# Nanobody substitutions at a strand and loop surface of a streptococcal DUF6287 protein

The chosen site on the DUF6287 domain-containing protein of Streptococcus canis posed a mixed chemical problem. Its strands interspersed serine and glycine with branched hydrophobic residues, while the adjoining loops presented a tyrosine ring, acidic groups and exposed backbone. A binder had to cover the nonpolar patches without stranding the polar atoms between them. All structures and effects described here came from computational prediction, and binding was never measured.

Target sequence: MDLESIKQGNFSSISGTWRRARDGSTLVFDNQGLTDQSLELSISIVDGNVIGSLKQNDSMTGGSIVVFLPAGVSHPYATNEAPDKSDQTKERIWSGNGIAYDDSDFYYKVGN

Starting nanobody (VHH) sequence: EVQLVESGGGLVQAGGSLRLSCVASGIIFKDDLMAWYRQPPGNERDWVATILADFTFYADSVKGRFTVSRDNAKNTLYLQMNSLEPEDTATYYCWDNKRNIWGQGTLVTVSS

Structure prediction before any mutation:
Amino acid sequence: MDLESIKQGNFSSISGTWRRARDGSTLVFDNQGLTDQSLELSISIVDGNVIGSLKQNDSMTGGSIVVFLPAGVSHPYATNEAPDKSDQTKERIWSGNGIAYDDSDFYYKVGN
Amino acid sequence: EVQLVESGGGLVQAGGSLRLSCVASGIIFKDDLMAWYRQPPGNERDWVATILADFTFYADSVKGRFTVSRDNAKNTLYLQMNSLEPEDTATYYCWDNKRNIWGQGTLVTVSS
Repeated sequence: MDLESIKQGNFSSISGTWRRARDGSTLVFDNQGLTDQSLELSISIVDGNVIGSLKQNDSMTGGSIVVFLPAGVSHPYATNEAPDKSDQTKERIWSGNGIAYDDSDFYYKVGN
Repeated sequence: EVQLVESGGGLVQAGGSLRLSCVASGIIFKDDLMAWYRQPPGNERDWVATILADFTFYADSVKGRFTVSRDNAKNTLYLQMNSLEPEDTATYYCWDNKRNIWGQGTLVTVSS
């Protein structure tokens, strides 16, 4: 996972399918971003972290925060009271709006 | 020394509007992940809205009616609540993720 490339709109380092156990949903990336054209992903840098906003197209409200997490990097918004319970030895993508950081809340790359 | 103080709650008729404020002291919360939660009488605290930098996110129950914003110059988080319903009756809390601190709450009562 190459955060500098993602900042610049190159998603090659995360290309493939990512699955979240909580709901079985998937995110599929190619080198240009999400392949599902019904989704809109916007990227920003917040306190040195690569943070995204994920929304359905044509949505006036709603969506979720997306965080791209290299192996060995804890969720920047986790706390002692709501710790990052994911497998931090792996690359993960997190998406949500609250303080839920259970392993099932994270996307892990599947297949390749 | 570090505090979040909510204000702007009160009694309002259904269909009315209120603007809640959350003033931070002892910290600068620019770009922090901050949120509004509410606790209806006799119930658990529910998520309402989140702001992270310029990204905003809302619970389904408040989408299109509530707007979260912040004024970094005044170190203040806002919740604009429109089209209020009796089900919006709750104590409203602001929360700063980075420090895991809560305000004391401000009571909103919506009469039918």

Residues are numbered sequentially along each chain, not by an antibody scheme. Substitutions always refer to the binder, and both chains began with an N97. Each mutant was built on and compared with the reference, meaning the best design up to that point, initially the starting nanobody.

## The strand face and the Y77 loop

F55L/N97A reduced predicted binding. In CDR2, F55 had lain across target S44 and S53, whereas leucine retained only S53. In CDR3, alanine still touched target Y77 but could not make the hydrogen bond that asparagine had donated to its backbone. Either loss could have contributed, and the pair was discarded.

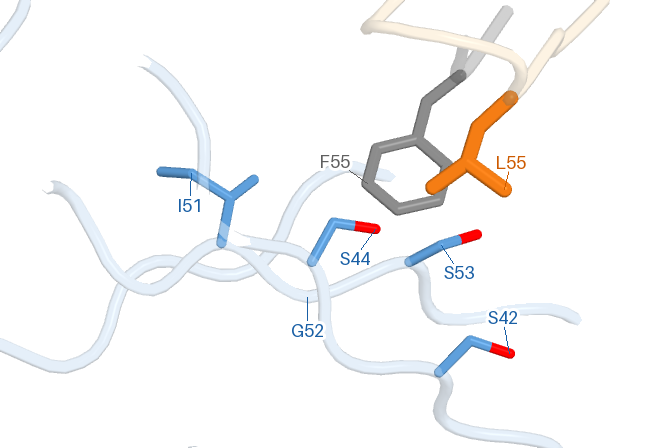
F55L beside target S42, S44, I51, G52 and S53, with the old side chain in gray, the new one in orange and target residues in blue. Dashes in these pictures mark polar contacts in a single prediction; the text goes by what most predictions agree on, which may be fewer bonds.

L33N/T56V left predicted binding essentially unchanged. The CDR1 leucine had contacted target I65 and Y77, and asparagine kept only Y77. T56 had merely grazed the target, and valine made no persistent contact. A new salt bridge from binder K98 to target D47 may have offset the lost packing. Neither substitution was retained.

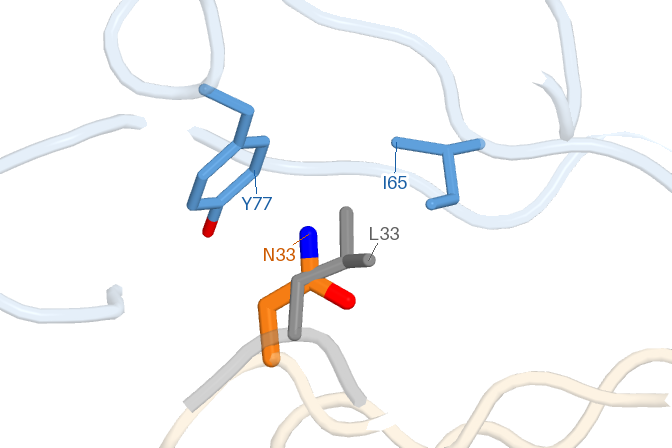
L33N with target I65 and Y77.

D31V/L52F/F55Q/N97G scored far below the reference, and no reliable complex was obtained. D31 had been marginal, but L52 had contacted target I65 and Y77, F55 had covered the strand serines, and binder N97 had bonded to the Y77 backbone. With all of these altered together, the cause could not be assigned.

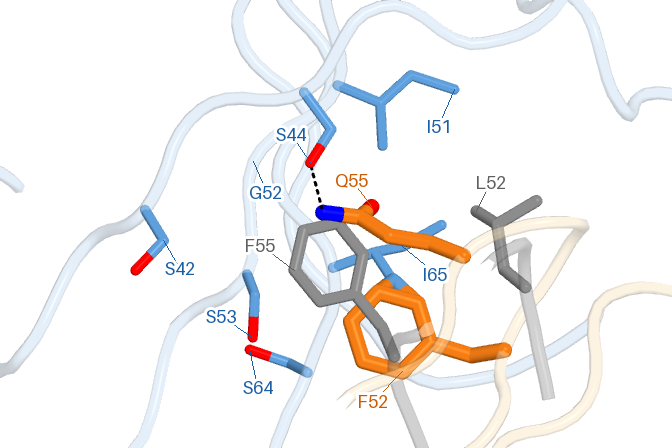
L52F and F55Q near target S42, S44, I51, S53 and I65.

With A53G, predicted binding was about the same. Removing the methyl group loosened the contact with target V46, while binder F55 gained one with target S42. The methyl therefore appeared dispensable, although the reference kept its alanine.

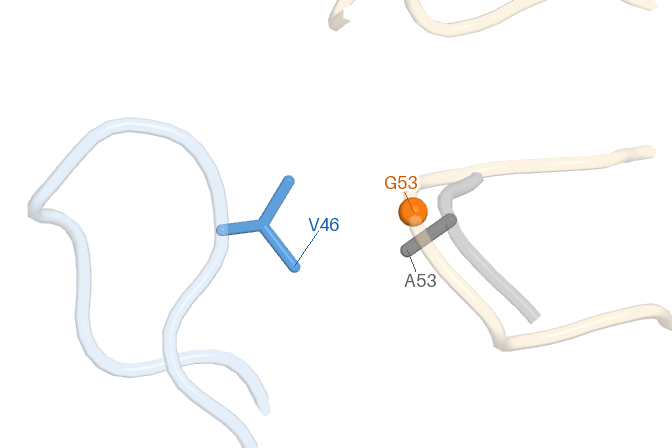
A53G next to target V46.

## CDR2 and the flanking hydrogen bonds

T50S/N100K was expected to reduce affinity. Binder T50 had hydrogen-bonded to the backbone of target N97, and binder N100 to target E81. Serine preserves a hydroxyl and lysine could in principle pair with glutamate, but the mutant could not be placed with confidence, leaving the decline unexplained. It was set aside.

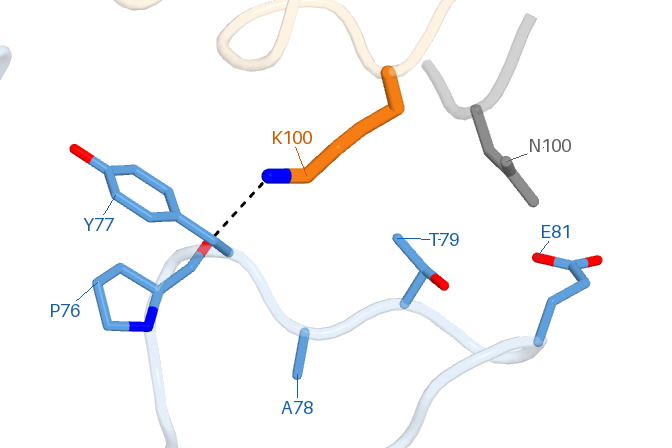
N100K near target P76, Y77, A78, T79 and E81.

For L33M/T50K/F55Y/F57I, predicted binding was sharply reduced and the binding mode uncertain. In the reference, F57 had spanned target S53, G63, S64 and I65. Such small residues let a flat ring approach the backbone closely, which branched isoleucine may do less well. The substitutions at 33, 50 and 55 also altered contacting residues and could equally have been responsible.

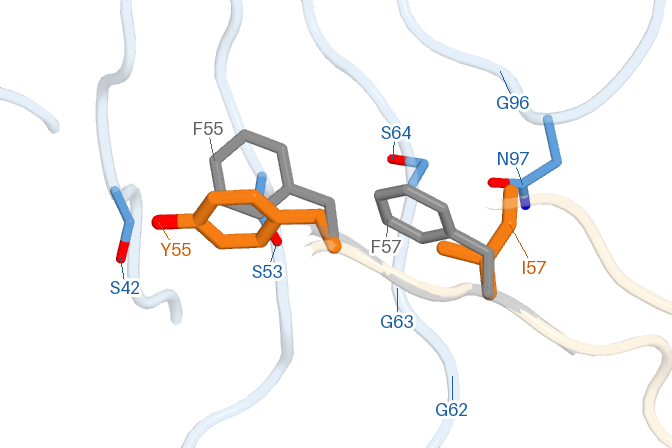
F57I and F55Y, overlaid on the earlier design's pose, with target S42, S53, G63, S64 and N97.

A53P/T56S/F57V/Y58R also scored far below the reference, without a dependable placement. T56 and Y58 had only brushed the loop around target G62, and A53 had rested on target V46. Loss of the F57 ring and a proline constraint on CDR2 were both plausible causes, but neither was tested alone.

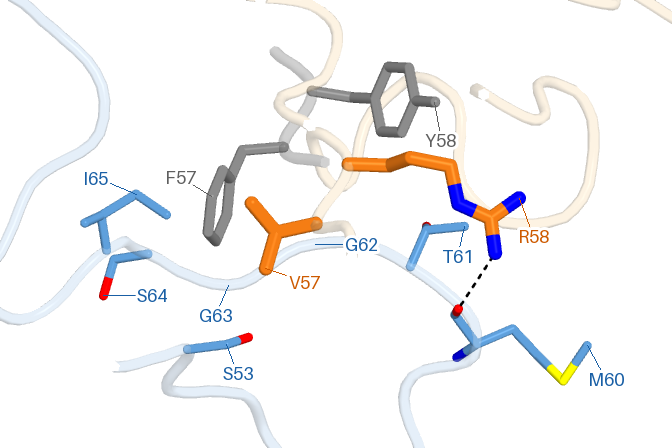
F57V and Y58R near target S53, T61, G62, G63, S64 and I65.

## The surroundings of target I65 and Y77

L33Y/N100K greatly improved predicted binding and became the reference. Tyrosine preserved the leucine's contacts with target I65 and Y77 and added a hydrogen bond to the backbone of target N97, while the bond from binder T50 to that residue disappeared. K100 gave up the asparagine's bond to target E81, instead bonding to the Y77 backbone and lying against target T79.

Both side chains combine a nonpolar body with a polar tip, which plausibly suited hydrophobic patches bordered by exposed backbone. Their separate contributions were unresolved, and N100K had not sufficed for a gain alongside T50S.

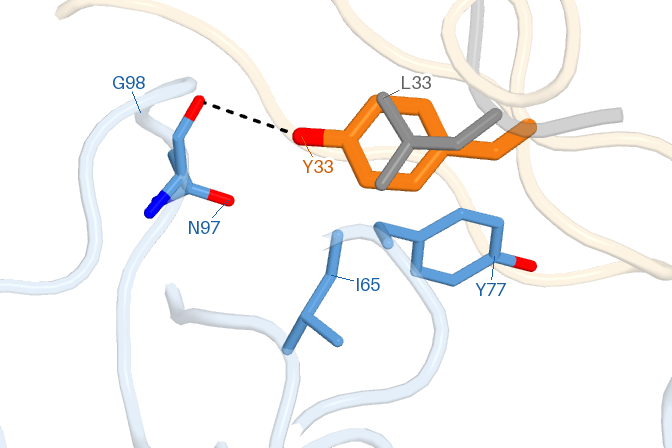
L33Y with target I65, Y77, N97 and G98.

Y33F/L52R/F57W/Y58N was expected to reduce affinity greatly, and its orientation on the target remained undetermined. L52 had by then settled among target V46, I51 and I65, a hydrophobic patch chemically ill suited to arginine. The mutant also removed the Y33 hydroxyl, enlarged the F57 ring and replaced Y58, which had contacted target T61. It was not carried forward.

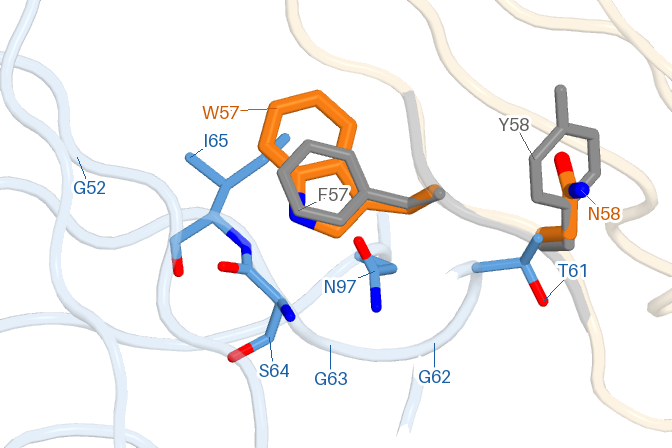
F57W and Y58N, superimposed on the earlier design's pose, with target T61, G62, G63, S64 and I65.

N97G alone improved predicted binding and was adopted. In this reference, binder N97 had only skimmed target Y77, I99 and Y101, and glycine remained barely in touch with Y77. Elsewhere, binder Y37 gained contact with target I99, W95 with target T79 and K98 with target D47, although Y33 and T56 lost their hydrogen bonds. Removing an underused side chain may have let CDR3 settle more closely. The same substitution had appeared in an earlier low-scoring mutant, so its benefit evidently did not override every accompanying change.

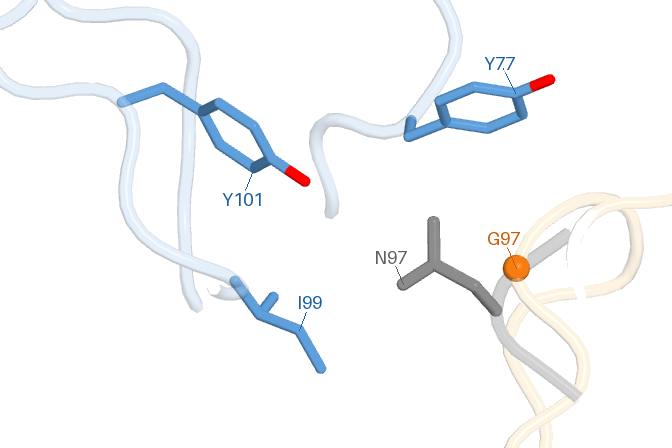
N97G near target Y77, I99 and Y101.

## The V46–D47 edge and the CDR2 periphery

D32Y/A53Q/F57R/K98P scored far below the new reference and yielded no credible complex. It removed a like-charge pairing between binder D32 and target D47, but also the salt bridge from K98 to that aspartate. It further placed a charged side chain where F57 had covered the strand face, and enlarged the lightly engaged A53. Any electrostatic relief at position 32 was presumably outweighed.

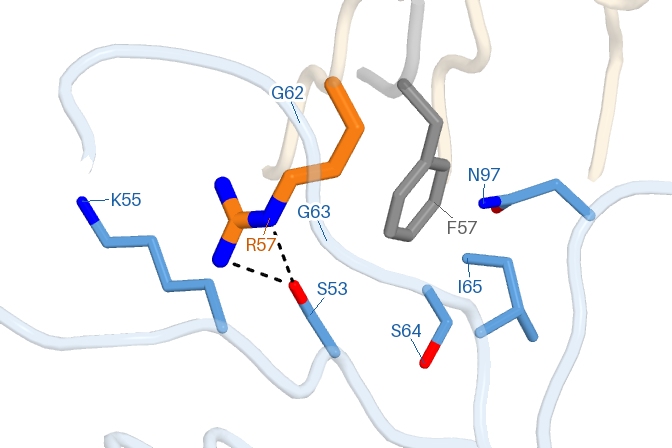
F57R with target S53, K55, G62, G63, S64 and I65.

Predicted binding was likewise strongly reduced by D31S/Y33Q/L52K/F55E, with no trustworthy geometry. D31 had contacted target V46, Y33 had rested on target Y77, L52 had occupied the hydrophobic patch, and F55 had covered target S42, S44, G52 and S53. Polar or charged replacements for the ring and leucine side chains would be costly to bury, which could account for the result.

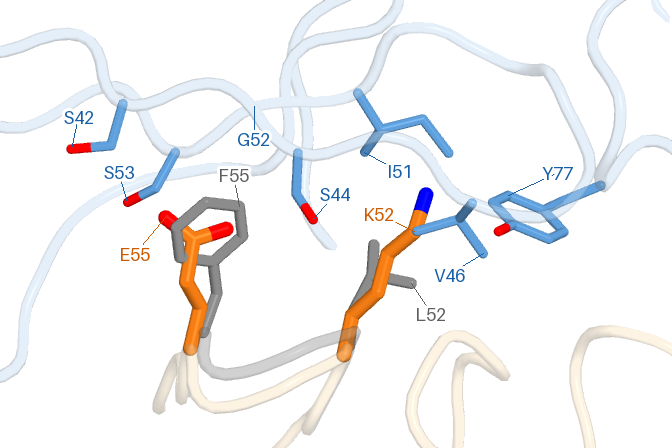
F55E and L52K, overlaid on the earlier design's pose, with target S42, S44, V46, I51 and S53.

I28T/F29N/D54G/T56K was expected to enhance affinity and became the reference. Positions 28, 29 and 54 made no sustained target contact before or after, and K56 grazed target T61 as threonine had. Binder K98 lost its packing against target D47. The contacts did not explain the gain, although altered loop conformation or net charge might have played a part.

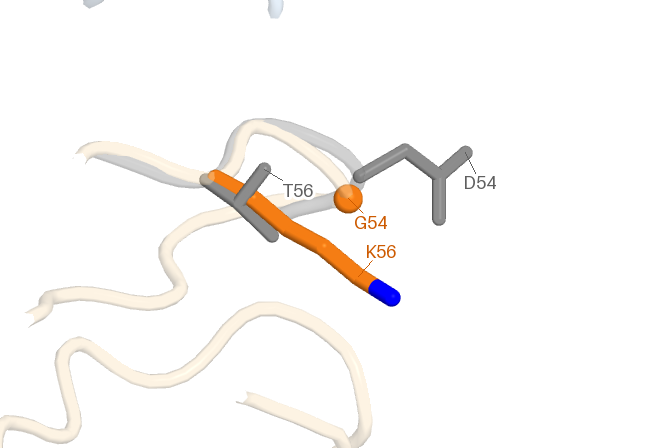
T56K and D54G, with no target residue near enough to be shown.

## CDR1 and CDR3 along the target loops

Y33W/K56I/G97N/K100N greatly reduced predicted binding. Tryptophan kept target I65 and Y77 and also reached target W94, N97 and G98. I56 formed a backbone hydrogen bond to target K55, and the restored binder N97 contacted Y77. However, K100 had bonded to the backbone of target P76 and A78 while lying along Y77 and T79, and the shorter asparagine made only glancing contacts. Binder Y37 and W95 also lost target I99 and T79, respectively. A broader footprint at position 33 apparently did not compensate, and the mutant was dropped.

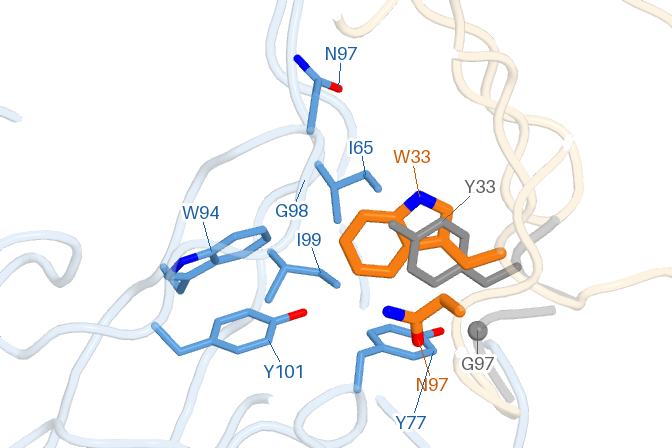
Y33W and G97N with target I65, Y77, W94, N97, G98 and I99.

D31Y/Y33P scored far below the reference, and its placement was unreliable. It put a bulky ring where D31 had met target V46 and removed the ring that had spanned target I65 and Y77. Proline could also have distorted the backbone at the end of CDR1.

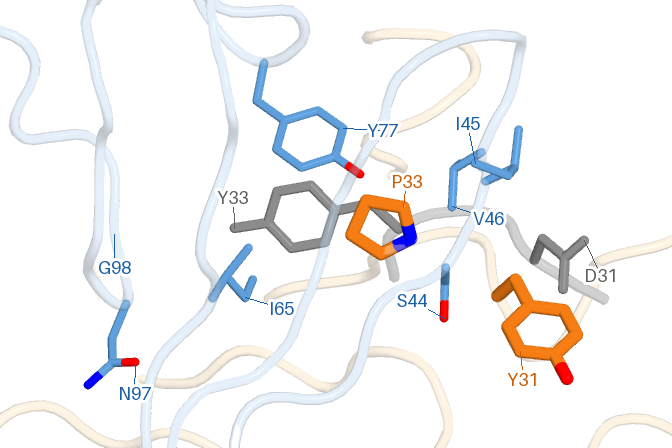
Y33P and D31Y near target S44, V46, I65, Y77 and N97.

The single substitution Y33V was expected to reduce affinity markedly. Valine still touched target Y77 but no longer reached I65, and binder D31, L52 and W95 lost contacts with target V46, Y77 and T79, respectively. This isolated the importance of Y33 in the reference and suggested that its bulk helped seat neighboring residues. Loss of I65 contact was probably not the whole explanation, since L33N/T56V had been tolerated in the starting design.

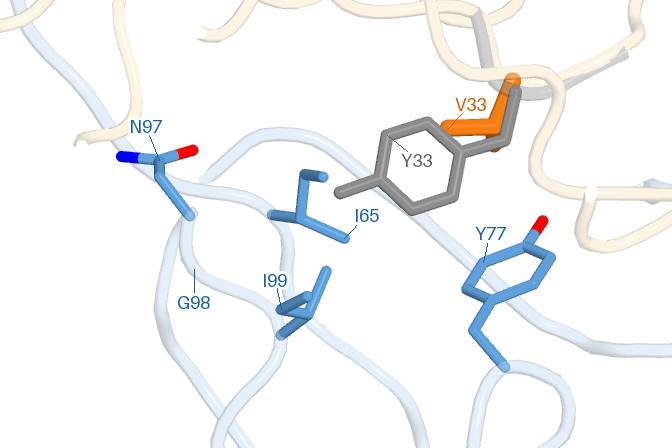
Y33V with target I65, Y77, N97, G98 and I99.

With D31N/Y33F/G97N/K100N, predicted binding was again greatly reduced. N31 added a hydrogen bond to target D47, F33 maintained contact with target I65 and Y77, and binder N97 bonded to target Y101 and the Y77 backbone. Against these, N100 lacked the lysine's backbone bonds, Y37 left target I99 and L52 left target V46. Both mutants containing G97N/K100N thus scored poorly despite an aromatic residue at 33, implicating the CDR3 pair without proving it responsible.

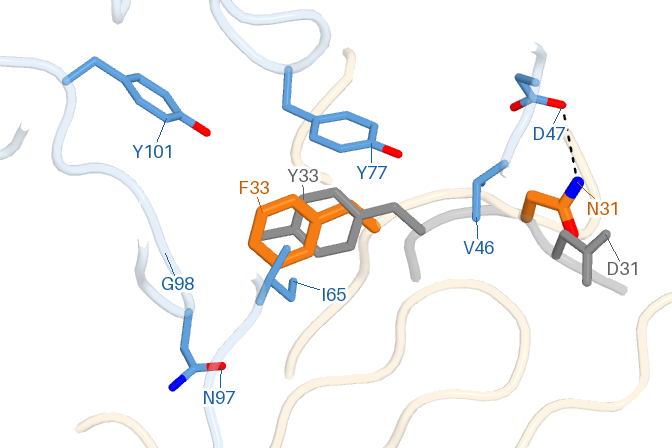
Y33F and D31N with target V46, D47, I65, Y77 and N97.

## The complete interface

The best design carried I28T/F29N/L33Y/D54G/T56K/N97G/N100K. It scored far above the starting nanobody, and its interface was predicted with confidence.

Final nanobody sequence: EVQLVESGGGLVQAGGSLRLSCVASGITNKDDYMAWYRQPPGNERDWVATILAGFKFYADSVKGRFTVSRDNAKNTLYLQMNSLEPEDTATYYCWDGKRKIWGQGTLVTVSS

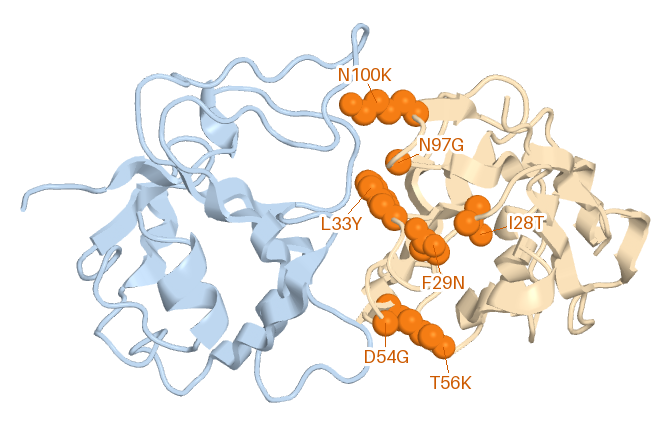
The final complex, with the target in pale blue, the binder in pale orange and side chains that differ from the start as orange spheres.

The predictions favored tyrosine at binder position 33, against target I65 and Y77, and leucine at 52, among target V46, I51 and I65. Flat rings at 55 and 57 covered the serine- and glycine-rich strand face, although positions 52, 55 and 57 were only ever varied in combination. In CDR3, the favored arrangement was glycine at 97 and a long lysine at 100 that reached the backbone of target P76 and A78. Binder K98 paired with target D47, while Y37, W95 and W102 surrounded target I99.

The predictions argued against valine at 33, against mutants placing charge at 52, 55 or 57 or proline in the contacting loops, and against returning both 97 and 100 to asparagine. Added hydrogen bonds did not by themselves ensure a gain. The modelled preference was for broad nonpolar coverage of the strands and target Y77, with polar tips reaching the surrounding loops.